Researcher: The target is von Willebrand factor A domain-containing protein 5A from Otophysi, possibly one domain of it: MDPLLQLVSLLQLVSLQKASGCWELNASLAAVFGKTESEVANHRPAQVDGSVWATVLALIWLYACRSDDQVEWQFVAMKAASWIRSQKPEGLSQCVSDGNVLLGGQVTEGMLGI

The starting design is an 84-residue minibinder: RRMSARELLDAMRRIAREHGFPIGPSFERFLERKLREADDSSDGSDEEVAELTDRLLDALYSYFENIRENYLAEAAADDDDDDD

This is the structural model for those sequences.
């Protein structure tokens, strides 16, 4: 049961990634994290764009929750990190810190490549 | 109705072929491992397992559509099995 749900969640996350490499902050994405859209939105740092927040969360989820499967999502993660860097976002350290709190991870900007 | 791990893998292979992305050996081993782990846990009701199975096949369809259209389409023209 749990391994099957893990596989479904990974495939769903990848299916939501936009061609640019980002995710939208919406209920479909929050469900991958086991959260409501409101839970995810309420934890977003005020200065951080919604798509940057969503994309950082997706990266944290992959690295913290799916580390055993990294070969399967490494290109997804590379594209997402590249997109984040292209946005030159403010508040990225806070974004990663708050994302770790929300998702129970301990990943660094360096691990995410952003 | 519950599908066996072999029946699920066969269905996933069919979906991948329909999208032009045959499942490569590495991804196939990953899927087999996850399906075997799911069988070993055997903690869901038959209805719950059947529902998750349906969601898995739908998610796999969406996954390959995304990969083909948005992420690997240009790279996939030459060598798509290894880039999955």
């Amino acid at each position: 049961m749990d391994p099957l749900l893990q596989l479904v969640s990974l495939l769903q996350l990848v299916s939501l990634q936009k061609a640019s490499g980002c995710w939208e902050l919406n209920a479909s994405l929050a469900a991958v994290f086991g959260k409501t859209e409101s839970e995810v939105a309420n934890h977003r740092p005020a200065q951080v764009d919604g798509s940057v927040w969503a994309t950082v969360l997706a990266l944290i989820w992959l690295y913290a929750c799916r580390s055993d499967d990294q070969v399967e999502w490494q290109f997804v993660a590379m594209k997402a990190a590249s997109w984040i860097r292209s946005q030159k976002p403010e508040g990225l350290s806070q974004c990663v810190s708050d994302g770790n709190v929300l998702l129970g991870g301990q990943v660094t900007e360096g691990m995410l490549g952003i | 109705r519950r599908m066996s791990a072999r029946e699920l893998l066969d269905a996933m292979r069919r979906i991948a072929r329909e999208h032009g992305f045959p499942i490569g050996p590495s991804f196939e081993r990953f899927l087999e491992r996850k399906l075997r782990e799911a069988d070993d846990s055997s903690d869901g009701s038959d209805e719950e397992v059947a529902e998750l199975t349906d969601r898995l096949l739908d998610a796999l369809y969406s996954y390959f559509e995304n990969i083909r259209e948005n992420y690997l389409a240009e790279a996939a023209a030459d060598d798509d099995d290894d880039d999955d």

Where do they meet?

Modeller: Binder helices 2 and 3 cover a hydrophobic stripe formed by target L4, L7, V8, L11 and V14, with the target's acidic D69 and E72 alongside. Every structure and binding outcome here is predicted, not measured.

Researcher: Does R33M+E37K send predicted binding up, down or flat?

Modeller: Down. Binder R33 forms a salt bridge with target D69, and E37 rests on target P3. The mutant has no reliable pose, but methionine cannot supply that charge pair, which may be the cost.

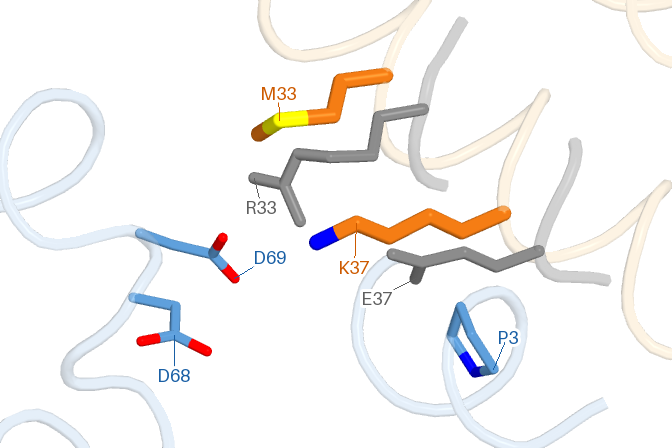
R33M+E37K near target P3, D68 and D69, with old side chains gray, new ones orange and target residues blue. Dashes in these pictures mark polar contacts in a single prediction; the text follows the consensus of the predictions, so the two can differ.

Researcher: Is V49D+A59I an upgrade?

Modeller: No, a predicted sideways move, so the starting design stays. Binder position 49 grazes target L4 either way. The larger I59 keeps target L11 and reaches target Q12, as does binder R55, but binder L60 loses its packing. These changes may cancel.

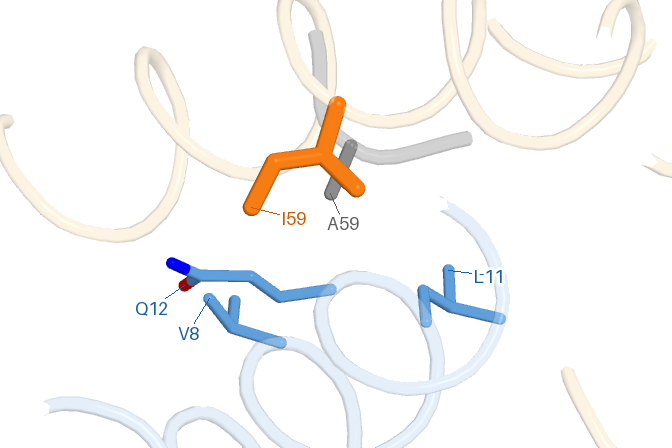
A59I beside target V8, L11 and Q12.

Researcher: What does G44K+Y63K do to affinity?

Modeller: It lowers predicted affinity sharply. Binder G44 is a loop residue without a steady partner, whereas Y63 covers target L11 and V14. No dependable pose emerges, but lysine would suit that greasy patch poorly.

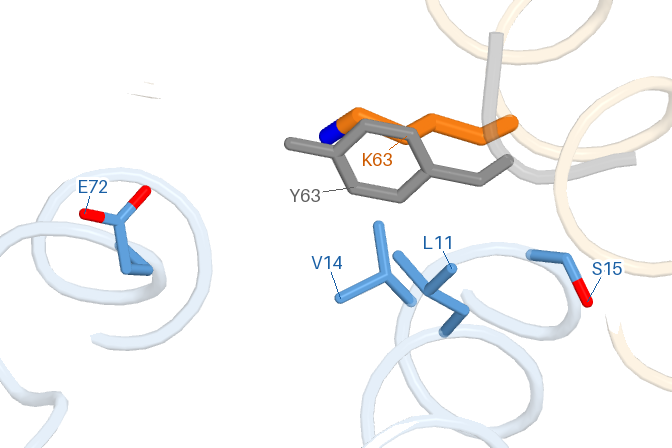
Y63K beside target L11, V14 and S15.

Researcher: Which way does binding go with L35K+E48K?

Modeller: Down, in the prediction. Binder L35 only brushes target L4, and E48 has no steady contact. With the mutant's placement uncertain, contacts don't explain the drop.

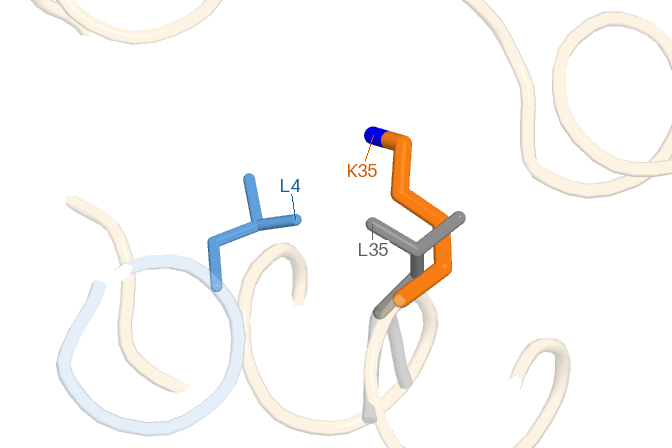
L35K beside target L4.

Researcher: Does T53V+L56I improve on the working design?

Modeller: No, it's a predicted downgrade. Binder T53 hardly reaches the target, while L56 lies against target L7 and V8. The new pose is unresolved; isoleucine, branching nearer the backbone, may fit this helical position less well.

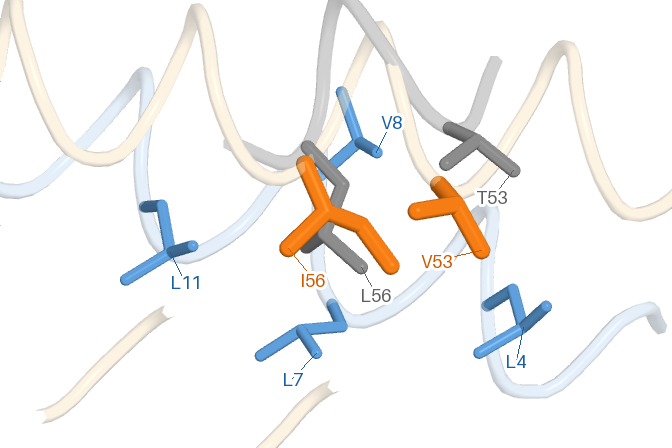
T53V+L56I near target L4, L7 and V8.

Researcher: How does affinity respond to S26R+L60A?

Modeller: It's predicted to rise, making this the working design. Binder S26 skims target E72, whereas the longer arginine lies against target V71. A60 largely withdraws from target L11, and binder L35 gains target L7. Either added reach or reduced bulk could help.

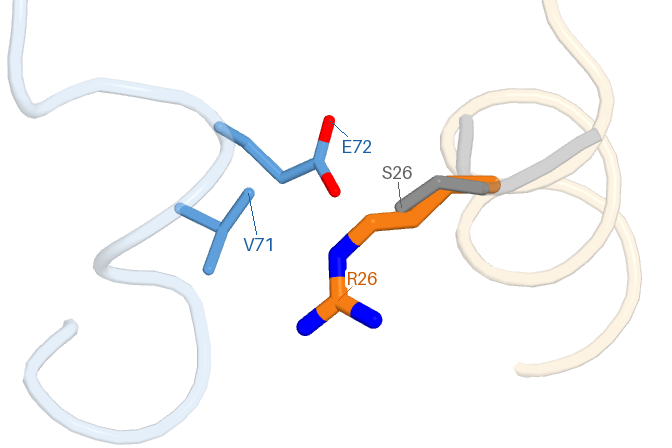
S26R beside target V71 and E72.

Researcher: Up, down or flat for F30D+L52M?

Modeller: Far down, as modelled. Binder F30 nestles among target L7, L10, D69 and E72. Aspartate gives up that packing and puts negative charge near target E72, while binder K34 loses its hydrogen bond to target Q6. That probably outweighs M52 adding target V8.

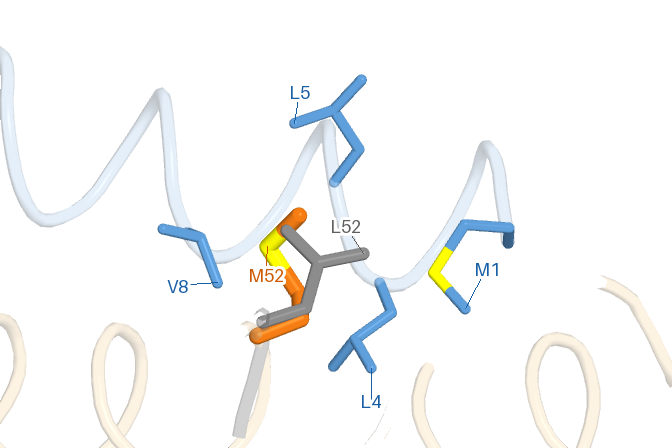
L52M near target L4, L5 and V8.

Researcher: Is F30L+S62T a step up?

Modeller: No, a large predicted downgrade, without a trustworthy pose. Binder S62 only grazes target S15, so suspicion falls on leucine failing to fill the space the F30 ring occupies.

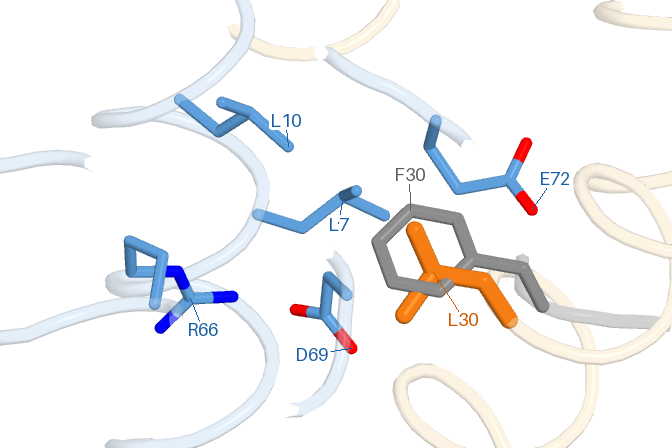
F30L among target L7, L10, D69 and E72.

Researcher: What does R26N+A38H+D40R+V49F do to affinity?

Modeller: It raises predicted affinity, and all four carry forward. Binder H38 keeps alanine's contact with target L4 and hydrogen-bonds to target D2. Binder F49 and L35 now meet target L4 too, though binder L31 and L35 leave target L7. N26 gives up target V71, and position 40 still has no steady partner. Enclosing target L4 more fully is a plausible benefit.

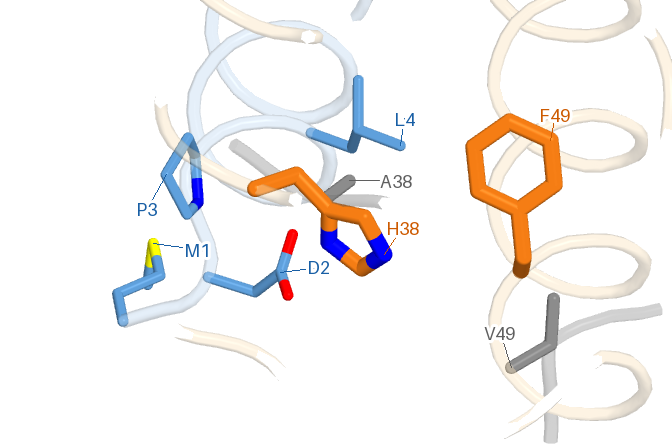
A38H+V49F near target D2, P3 and L4.

Researcher: Where does L35M+L52A take binding?

Modeller: Down, by prediction. Binder position 35 still touches target L4, and position 52 still touches target L4 and L5. The unchanged partners leave the cause unclear, though alanine covers less surface.

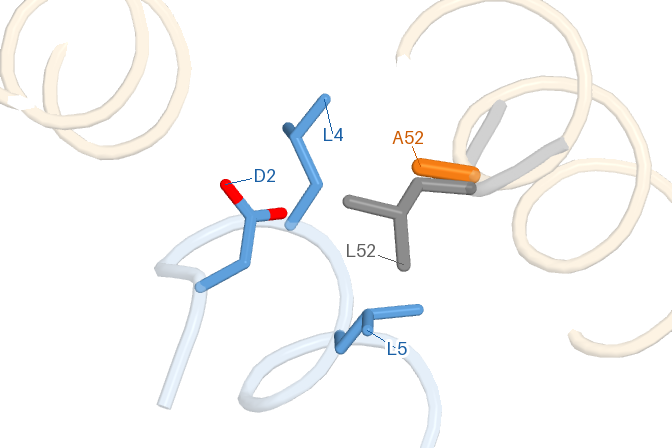
L52A beside target D2, L4 and L5.

Researcher: Is F30M+L52E an upgrade?

Modeller: Yes, a predicted upgrade, and the new working design. M30 keeps the ring's partners. E52 keeps target L4 and L5, presumably through its carbon stem, despite sitting near the like-charged target D2, which binder H38 releases. Binder N26 reaches target V71, the binder's F27 backbone hydrogen-bonds to target E72, and binder R33 bonds to the target's D68 backbone. Flexible methionine may let helix 2 settle better, but neither mutation is isolated.

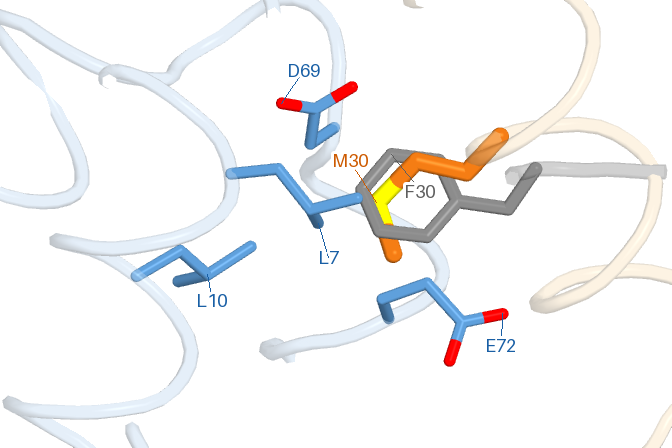
F30M among target L7, L10, D69 and E72.

Researcher: What happens to affinity with E52A+R55E+S62A+Y63F?

Modeller: It's predicted to fall steeply. All four positions keep their partners, including binder 55 on target V8, so direct contacts explain little. Elsewhere, binder R33 loses its bond to the target backbone and binder K34 leaves target L7. Altered charges or the missing tyrosine hydroxyl might shift the fit.

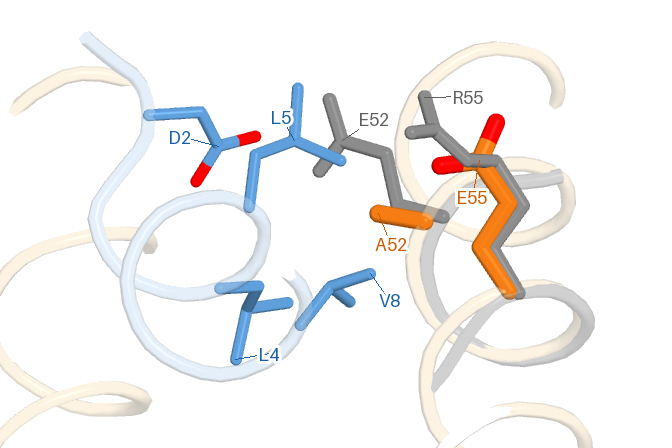
E52A+R55E near target D2, L4, L5 and V8.

Researcher: Up, down or flat for E52Q+A59E+N66R+E74L?

Modeller: Predicted binding goes far down. Q52 hydrogen-bonds to target D2 but leaves target L5, and E59 brings charge against target L11. Binder N66's hydrogen bonds to the target backbone at V14 and Q17 give way to arginine's at target S15. Salt bridges from binder E74 to target K79 and binder K34 to target D69 vanish. Any of these losses could matter.

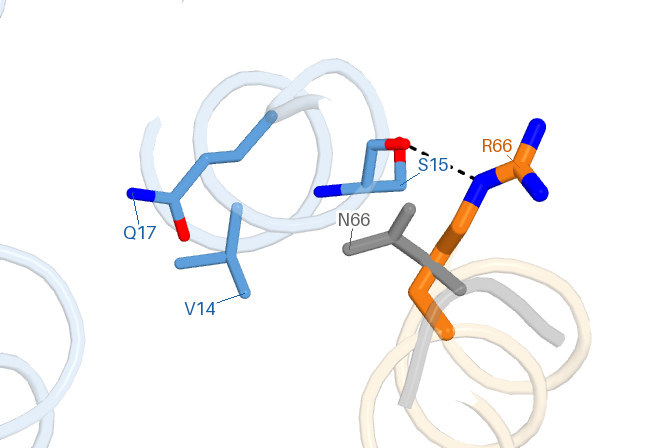
N66R beside target V14, S15 and Q17.

Researcher: Does M30F+Y63F beat the working design?

Modeller: No, it's a large predicted downgrade with no credible pose. It restores the ring where binder M30 meets target L7 and L10, and removes the hydroxyl from binder Y63, beside target L11 and V14. Either could be responsible.

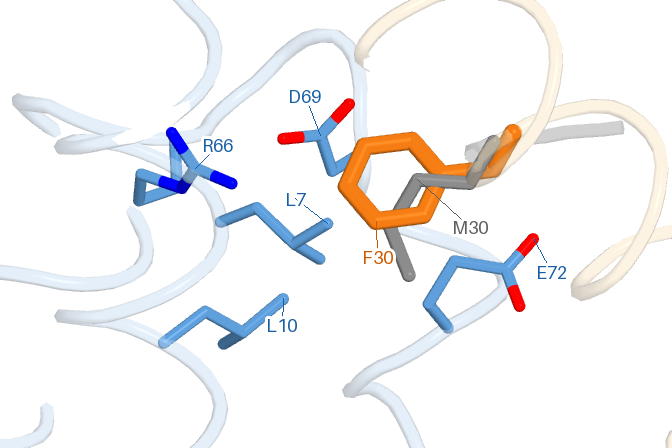
M30F among target L7, L10, D69 and E72.

Researcher: What does M30F+A73E do to affinity?

Modeller: It greatly lowers computed affinity, again leaving the pose uncertain. Binder A73 only skims target A19. Since both mutants share M30F, the ring probably suits this version of the interface less than methionine does.

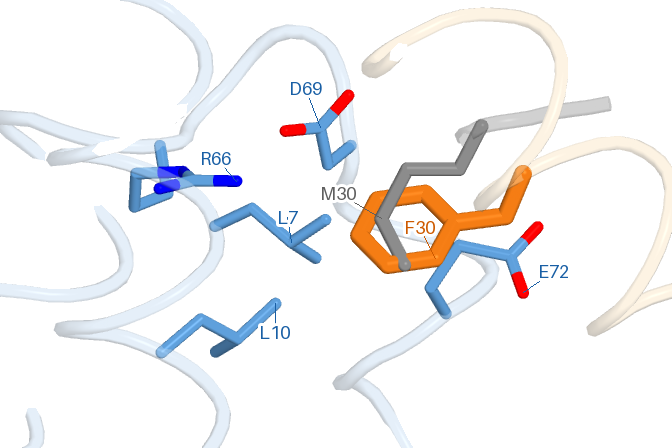
M30F near target L7, L10, R66 and E72.

Researcher: Which direction for F27L+M30I+E52S+E74K?

Modeller: Steeply down, as predicted. Binder position 27 loses target L11 and its backbone hydrogen bond, and I30 retains only target E72. S52 bonds to target D2 but leaves target L5, while K74 cannot pair with the like-charged target K79. Lost packing and the broken salt bridge may both contribute.

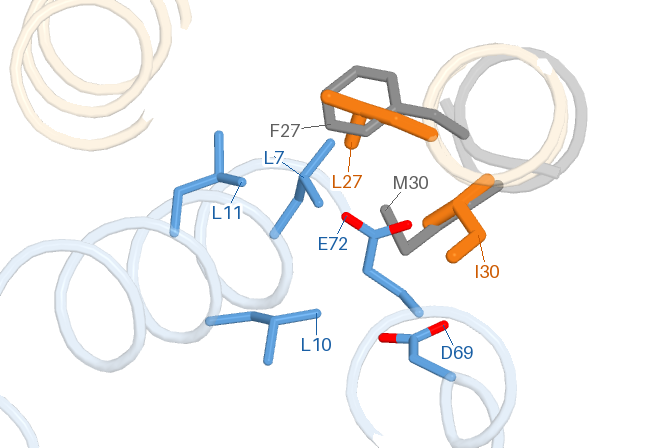
F27L+M30I near target L7, L10, L11 and E72.

Researcher: Is N26R+E52A an upgrade?

Modeller: No, a predicted downgrade. R26 keeps target V71, and A52 keeps target L4 and L5 while removing a negative charge near target D2. Yet binder F27 and R33 lose their hydrogen bonds to target E72 and D68, which may outweigh that relief.

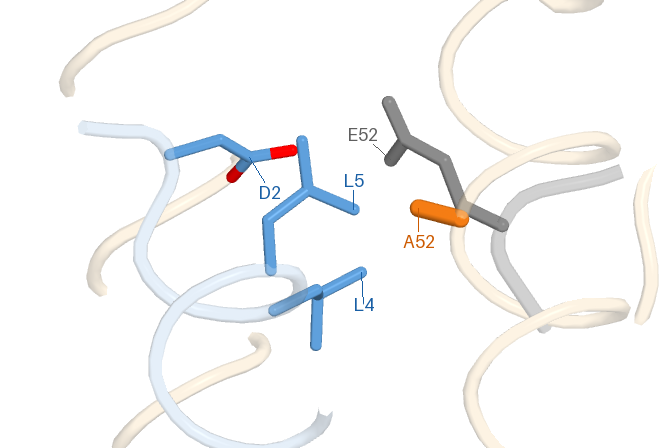
E52A beside target D2, L4 and L5.

Researcher: Which design comes out best overall?

Modeller: The one carrying S26N+F30M+A38H+D40R+V49F+L52E+L60A, predicted to bind far better than the start, with a confidently modelled interface: RRMSARELLDAMRRIAREHGFPIGPNFERMLERKLREHDRSSDGSDEEFAEETDRLLDAAYSYFENIRENYLAEAAADDDDDDD

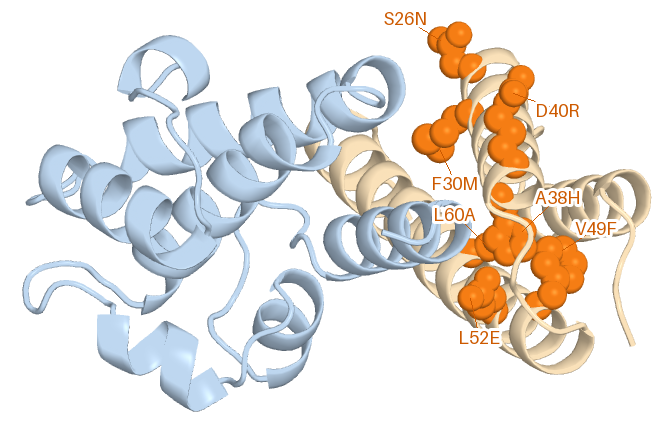
The whole final complex, with the target pale blue, the binder pale orange and side chains that differ from the start as orange spheres.

Researcher: What does this target want from a binder?

Modeller: The predictions favor covering its hydrophobic stripe: binder L35, H38 and F49 around target L4, binder L56 on target L7 and V8, and binder F27, A59 and Y63 around target L11. They also favor flexible M30 together with long E52, despite the glutamate's acidic neighbour.

Around that core they favor polar partners: binder R33 and K34 for target D69, binder E74 for target K79, and binder N66 for the target backbone. They argue against aspartate or branched side chains at binder 30, restoring its ring in the final design, shrinking 52, replacing Y63, or breaking the salt bridges. Because the mutations come in groups, each single-position preference remains an inference.